# Designing a minibinder against a Halogranum glutathione S-transferase domain

The target is the N-terminal domain of a glutathione S-transferase from Halogranum. The binding site consists mostly of loops, with a helix alongside.

Target sequence: MSDDEPTITLYRLQACPYCERVVRKLQECDVDYRSRFVEPMHSDRNVVKRISGKRSVPAIEDHSTGVTMSESANIVDYLEKTYGGAA

Starting binder, 90 residues: PSILEILESGDMDKLKNFFAKLIIENKDDPEIVEDYYEDAKEYYPELFTRYGSDEKREYYRKLFDEDPEEFDKAMDRYAENFKEYVKKLQ

Predicted starting complex, target first:
């Protein structure tokens, strides 16, 4: 099994529609990503806070650019700017 | 009851009461209270789009897809209404 990182790690909840919005954008831009499902309660999400400054999801870590952020609208705009039009 | 069991029930009152109890029990710790308000708010989107009645799920899924700004406003309204609900309990 390879230890290679994806381009993007997406921190998410299973049924969250905002998280699904980000997944849809990642797929549209053909970005290699991995989902990491977070604990249900914010108190258990120190990793997400360290990455984005907030415990909420969705949040991403872009391993190729070093960018981290939260909020689905911000993430969609970032993905479009960074990976959009690569086709 | 676990948060997953409450979500699967589709029962907004159970979700509200679960978090309201935690908030009231911890009212002297503002950081913990804020965490619980954020927890509750984060679950409203999936409660309405995944676990609610068929009619409610169809409505909110369509709203999310076709007018995401109005969906966001609705979720914010539910979050503010919950804050008022907790204030009335205290």
């Amino acid at each position: 099994m390879s230890d290679d990182e994806p381009t993007i790690t997406l921190y998410r909840l299973q049924a969250c529609p905002y998280c699904e919005r980000v997944v849809r954008k990642l797929q549209e831009c053909d970005v290699d990503y991995r989902s990491r499902f977070v604990e249900p309660m914010h108190s258990d999400r120190n990793v997400v806070k360290r990455i984005s400054g907030k415990r909420s999801v969705p949040a991403i870590e872009d391993h190729s650019t070093g960018v981290t952020m939260s909020e689905s609208a911000n993430i969609v705009d970032y993905l479009e700017k960074t990976y959009g039009g690569a086709a | 009851p676990s948060i997953l069991e409450i979500l699967e029930s589709g029962d907004m009152d159970k979700l509200k009461n679960f978090f309201a109890k935690l908030i009231i029990e911890n009212k002297d710790d503002p950081e913990i209270v804020e965490d619980y308000y954020e927890d509750a708010k984060e679950y409203y989107p999936e409660l309405f789009t995944r676990y609610g009645s068929d009619e409610k799920r169809e409505y909110y899924r369509k709203l999310f897809d076709e007018d995401p700004e109005e969906f966001d406003k609705a979720m914010d309204r539910y979050a503010e209404n919950f804050k008022e609900y907790v204030k009335k309990l205290q």

The target's loops supply Leu13 to Cys16, Pro40 to Ser43, Arg45 and Arg55 to Val57, while the helix supplies Pro17, Tyr18, Arg21 and Arg24. The binder meets them mainly with its third helix. All structures and binding effects here are computed, not measured, and may be mistaken. Each mutant is made from the best design so far and compared with it.

## D35Y

What does tyrosine do in place of this helix 3 aspartate? Predicted affinity increases. Asp35 only grazes the target's His42 and Arg55, whereas Tyr35 packs against His42, Ser43 and Arg55 and hydrogen-bonds to the arginine, probably thanks to its longer reach. Elsewhere, the binder's Asp65 gains a salt bridge to target Arg24. D35Y is carried forward.

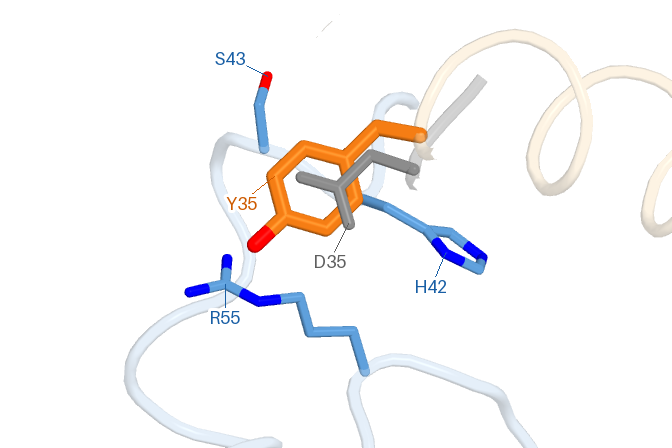
D35Y is shown with the old side chain gray, the new one orange, and target His42, Ser43 and Arg55 blue. These views use one predicted model apiece and draw its polar contacts as dashes; a bond that most other predictions lack is treated as absent in the text.

## F71A

How does alanine compare with phenylalanine here in helix 5? The mutant ranks far lower. Phe71 rests against the target's Tyr18, and without it no reliable complex is predicted. A methyl group presumably cannot cover the same aromatic surface.

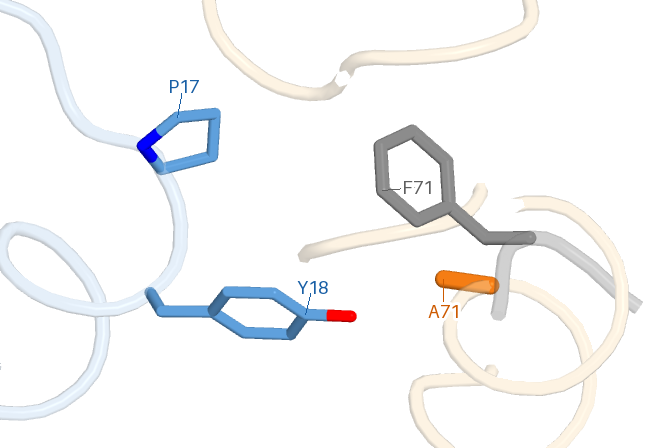
F71A appears beside target Pro17 and Tyr18.

## P45V

What follows when a helix 3 proline becomes valine? Computed binding goes down sharply. Pro45 touches the target's Pro17 and Tyr18, but valine keeps only Pro17, and the binder's Glu42 loses its hydrogen bond to the backbone of target Val57. Proline's compact ring may set the local fit.

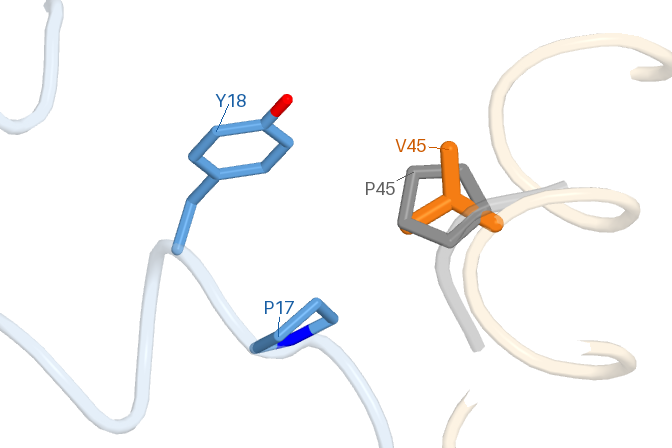
P45V is drawn with target Pro17 and Tyr18.

## E38K

What is the effect of reversing this charge in helix 3? It is expected to hurt badly. Glu38 lies against the target's His42, and the lysine mutant has no dependable placement. Added positive charge may be unwelcome near a region carrying target Arg45 and Arg55.

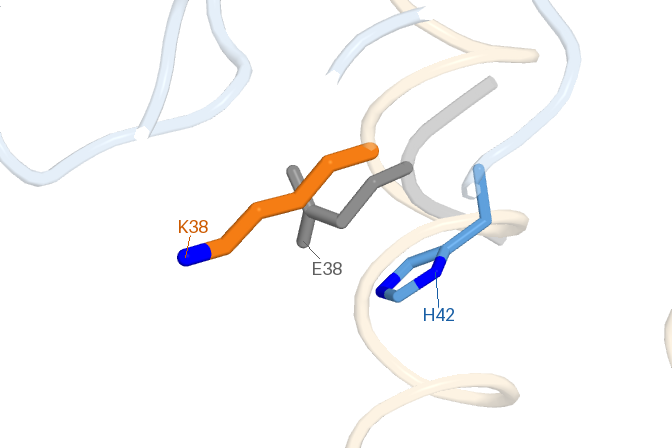
E38K sits next to target His42.

## L22A and F64A

How does the binder fare with alanines in helices 2 and 4? It comes out far behind in the prediction. Leu22 only brushes the target's Met41, while Phe64 packs against Pro17, Tyr18 and Arg21. The mutant cannot be docked with confidence. Losing the ring is a plausible cause, but the substitutions are not separated, and leucine may support the fold.

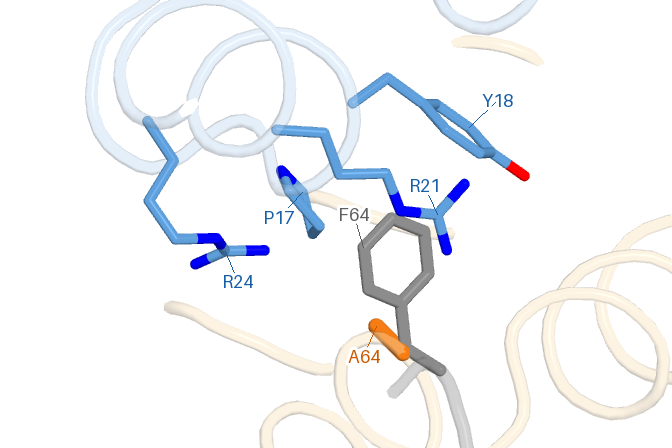
F64A is shown among target Pro17, Tyr18, Arg21 and Arg24.

## D72K

What happens with lysine at this helix 5 position? Predicted affinity decreases steeply, and the binding arrangement becomes uncertain. Asp72 hydrogen-bonds to the target's Tyr18. A carboxylate can accept a bond from a tyrosine hydroxyl, a role that charged lysine cannot fill.

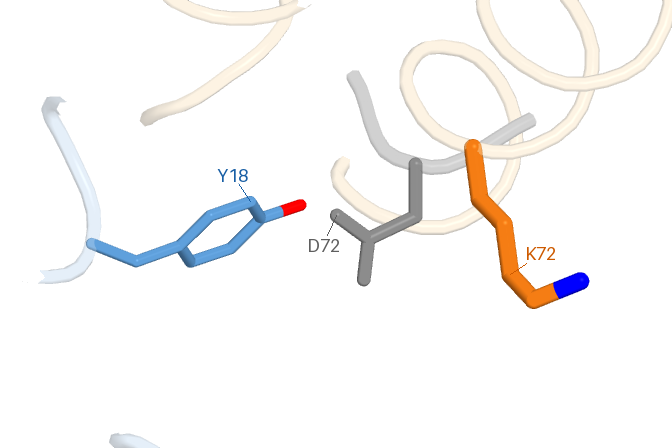
D72K appears with target Tyr18.

## T49K

How does lysine compare with this helix 3 threonine? The mutant ranks much lower and yields no trustworthy complex. Thr49 packs against the target's Pro17, a nonpolar ring that probably suits a short side chain better than a long, charged one.

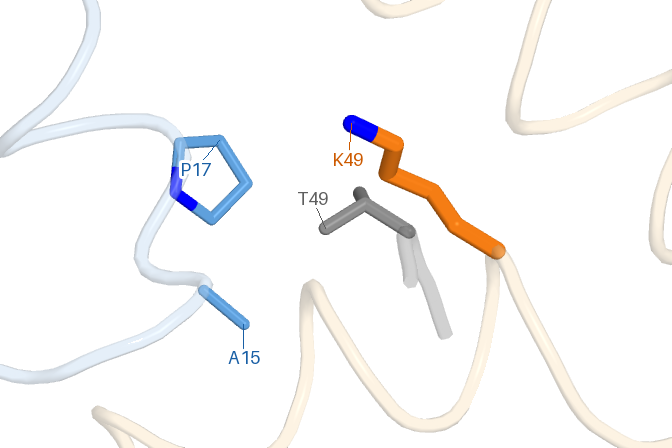
T49K is drawn near target Ala15 and Pro17.

## Y36K and E42A

What do these two helix 3 substitutions do together? Computed binding goes down heavily, with no clear docking geometry. Tyr36 packs against the target's Met41. Glu42 touches target Leu13, forms a salt bridge with Arg45 and hydrogen-bonds to the Val57 backbone. The mutant sacrifices both aromatic packing and a polar anchor, and either loss could be responsible.

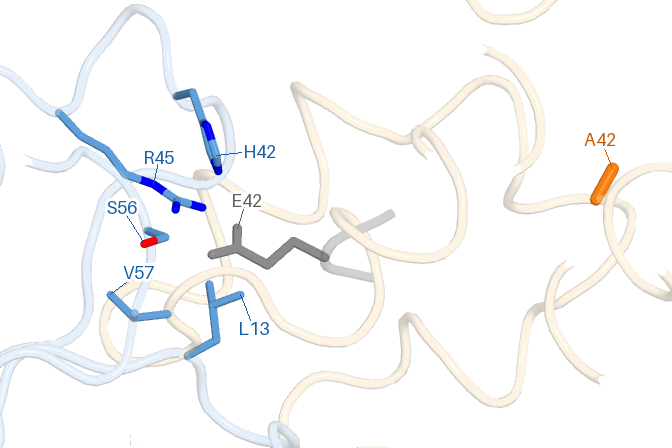
E42A, laid onto the earlier design's pose, is shown with target Leu13, His42, Arg45, Ser56 and Val57.

## Y35E and Y51W

What comes of glutamate in helix 3 plus tryptophan in the following loop? Predicted affinity is about unchanged. Glu35 gives up tyrosine's contacts with target Arg55 and only skims His42 and Ser43. Trp51 loses Tyr51's contact with target Ala15. The binder's Leu4 gains packing on target Pro40, but Glu46 loses contacts and the Asp65 salt bridge disappears. The contacts do not explain the tie, and neither substitution is kept.

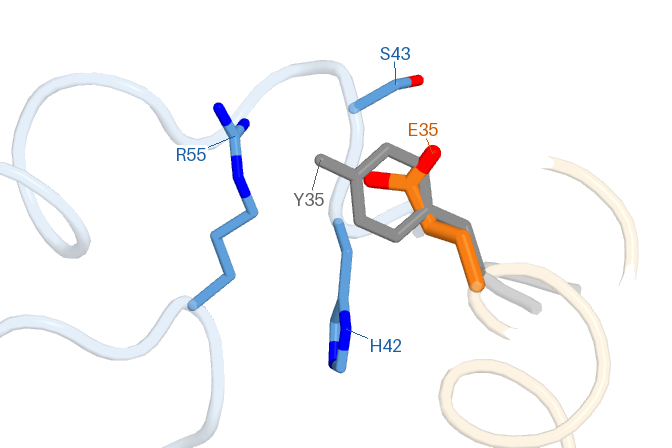
Y35E appears beside target His42, Ser43 and Arg55.

## Y35D and R50K

How does the design fare with aspartate restored and an arginine changed to lysine, both in helix 3? It comes out behind in the prediction. Asp35 makes no lasting target contact. Lys50 still touches target Ala15 but lacks arginine's salt bridge to Glu20, and the Asp65 salt bridge also goes. The reversion alone could account for the drop, so lysine's share is unknown.

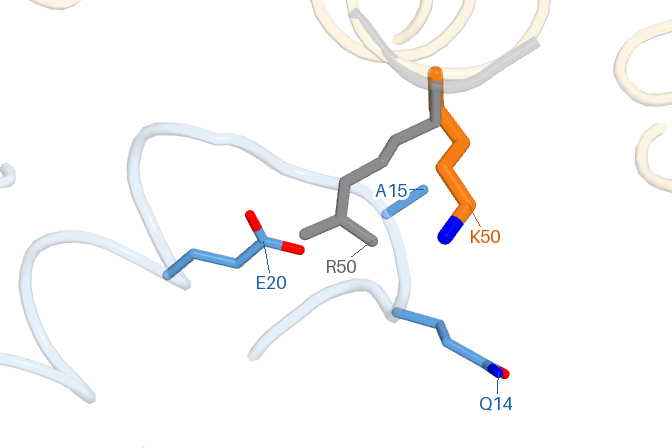
R50K is drawn with target Gln14, Ala15 and Glu20.

## D39N

What does an amide do in place of this helix 3 acid? It is expected to hurt greatly, and the complex can no longer be modelled reliably. Asp39 packs against the target's Met41 and His42 and hydrogen-bonds to the His42 backbone. Asparagine is nearly the same size, which suggests that the charge or the paired acceptor oxygens matter.

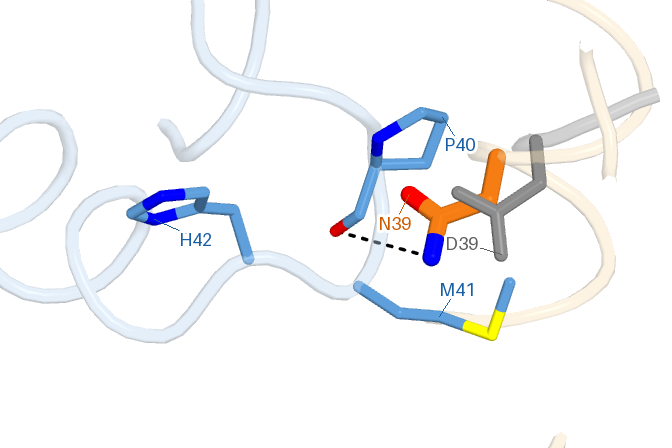
D39N sits by target Pro40, Met41 and His42.

## F64H

What happens when histidine replaces the helix 4 phenylalanine? The mutant ranks far lower, with its position on the target unresolved. A smaller, more polar ring seems a poor substitute against the target's Pro17, Tyr18 and Arg21. This single substitution shows that position 64 is sensitive in its own right.

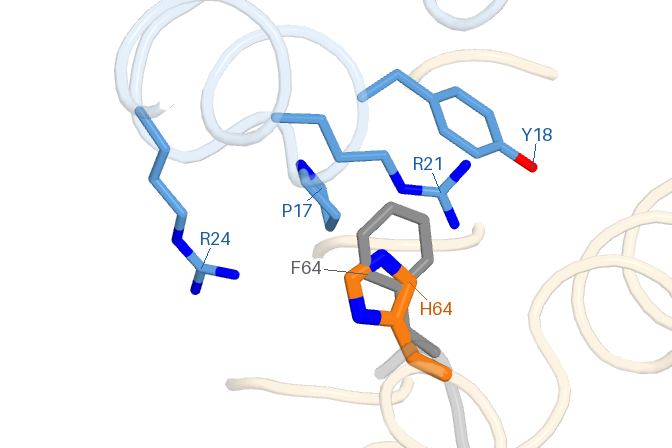
F64H is shown among target Pro17, Tyr18, Arg21 and Arg24.

## Y35R

How does arginine fare at position 35 in helix 3? Predicted affinity decreases markedly. Tyrosine's packing and hydrogen bond give way to a positive charge close to the target's Arg55, which likely repels it. The binder also loses Tyr43's contact with target Leu13 and the Asp65 salt bridge.

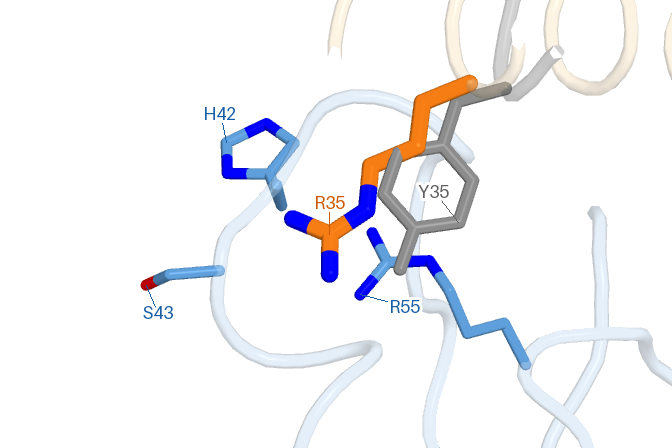
Y35R appears with target His42, Ser43 and Arg55.

## P45Y

What does tyrosine do in place of the helix 3 proline? Computed binding goes far down, and no convincing complex emerges. The large ring may crowd the target's Pro17 and Tyr18. Together with the valine result, this points to a preference for proline's particular shape.

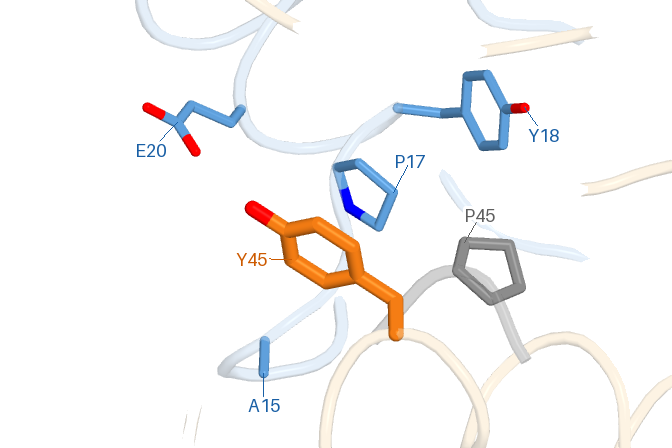
P45Y is drawn near target Ala15, Pro17, Tyr18 and Glu20.

## F71Y

What is the effect of adding a hydroxyl to the helix 5 phenylalanine? The mutant comes out far behind in the prediction and has no well-defined docking. Tyrosine retains the ring that meets target Tyr18, so the hydroxyl may lack room or a polar partner. With alanine also disfavored, the position seems to need a large, nonpolar group.

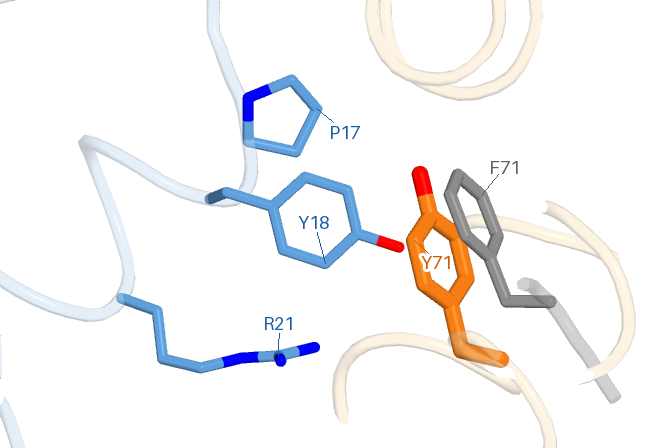
F71Y sits beside target Pro17, Tyr18 and Arg21.

## E46I

How does isoleucine compare with this helix 3 glutamate? Predicted affinity increases greatly. Both residues pack against the target's Leu13, Ala15 and Cys16, though the binder's Tyr51 now loses its Ala15 contact. Isoleucine probably matches this nonpolar patch without the cost of stripping water from a charge. E46I joins D35Y in the best design so far.

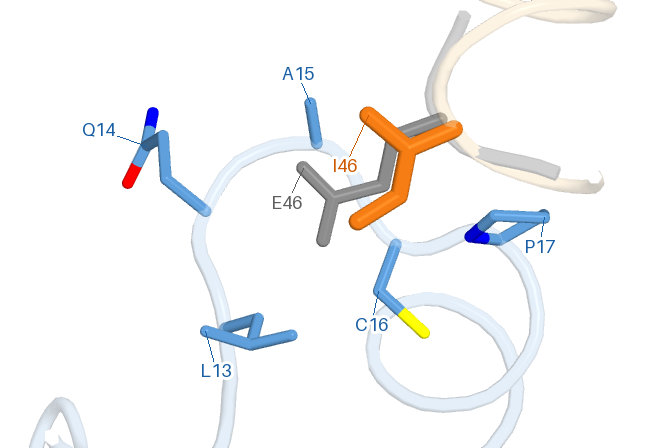
E46I is shown with target Leu13, Gln14, Ala15, Cys16 and Pro17.

## E42A

What does this helix 3 substitution do on its own? The mutant ranks much lower. Alanine only grazes target Leu13 and Pro40, losing the Arg45 salt bridge and the hydrogen bonds to His42 and the Val57 backbone. The binder's Glu38 and Asp39 now pair with target Arg55, while Tyr35 loses its hydrogen bond there. The new pairings apparently cannot replace glutamate's network.

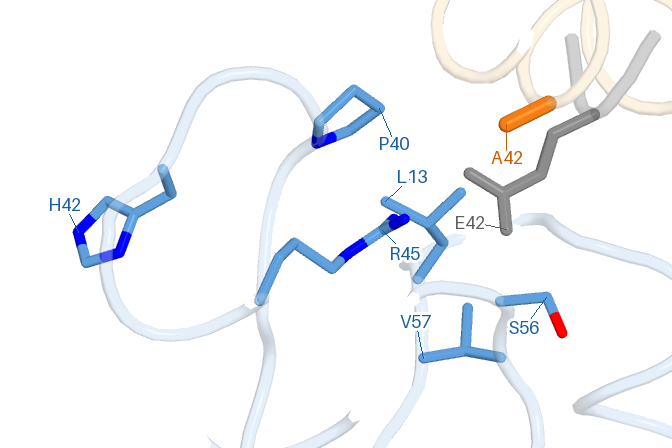
E42A appears among target Leu13, Pro40, His42, Arg45, Ser56 and Val57.

## A40V and R50G

What follows from valine and glycine at these helix 3 positions? Computed binding goes up. Position 40 has no stable target contact before or after, and glycine gives up arginine's contacts with target Ala15 and Glu20. The binder's Ile3 gains packing on target Met41, and Asp39 gains a hydrogen bond to His42 as Glu42 trades its own for packing. Asp72 stops packing on target Tyr18. A subtle repositioning may be responsible, but neither substitution can be credited alone. Both are kept.

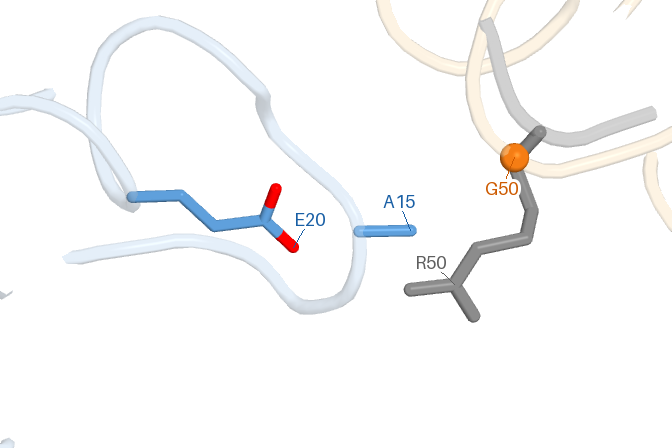
R50G is drawn with target Ala15 and Glu20.

## What the predictions favor at this target

The best design overall carries D35Y, A40V, E46I and R50G. It ranks far higher than the start, and its interface is predicted with confidence.

Final sequence: PSILEILESGDMDKLKNFFAKLIIENKDDPEIVEYYYEDVKEYYPILFTGYGSDEKREYYRKLFDEDPEEFDKAMDRYAENFKEYVKKLQ

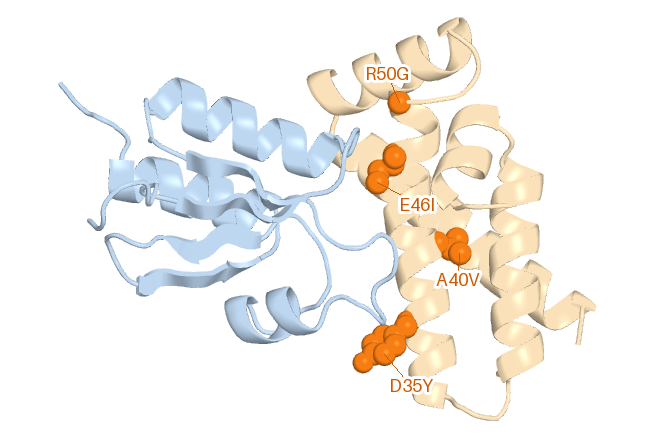
The whole final complex shows the target in pale blue, the binder in pale orange, and side chains that differ from the start as orange spheres.

The predictions favor nonpolar side chains around the target's Leu13 to Tyr18: isoleucine at binder position 46, proline at 45, and phenylalanine at 64 and 71. Thr49 borders this patch, and Asp72 adds a hydrogen bond to target Tyr18.

Toward the target's His42, Arg45 and Val57, they favor acids at binder positions 38, 39 and 42. At 35, tyrosine reaches target Arg55 and outranks aspartate and arginine, although glutamate ties with it when paired with Y51W. The salt bridge from binder position 50 appears dispensable, at least alongside Val40.

The predictions argue against positive charge at 35, 38, 49 and 72, against removing the carboxylate at 39 or 42, and against disturbing the close fit at 45, 64 and 71, even with a similar side chain.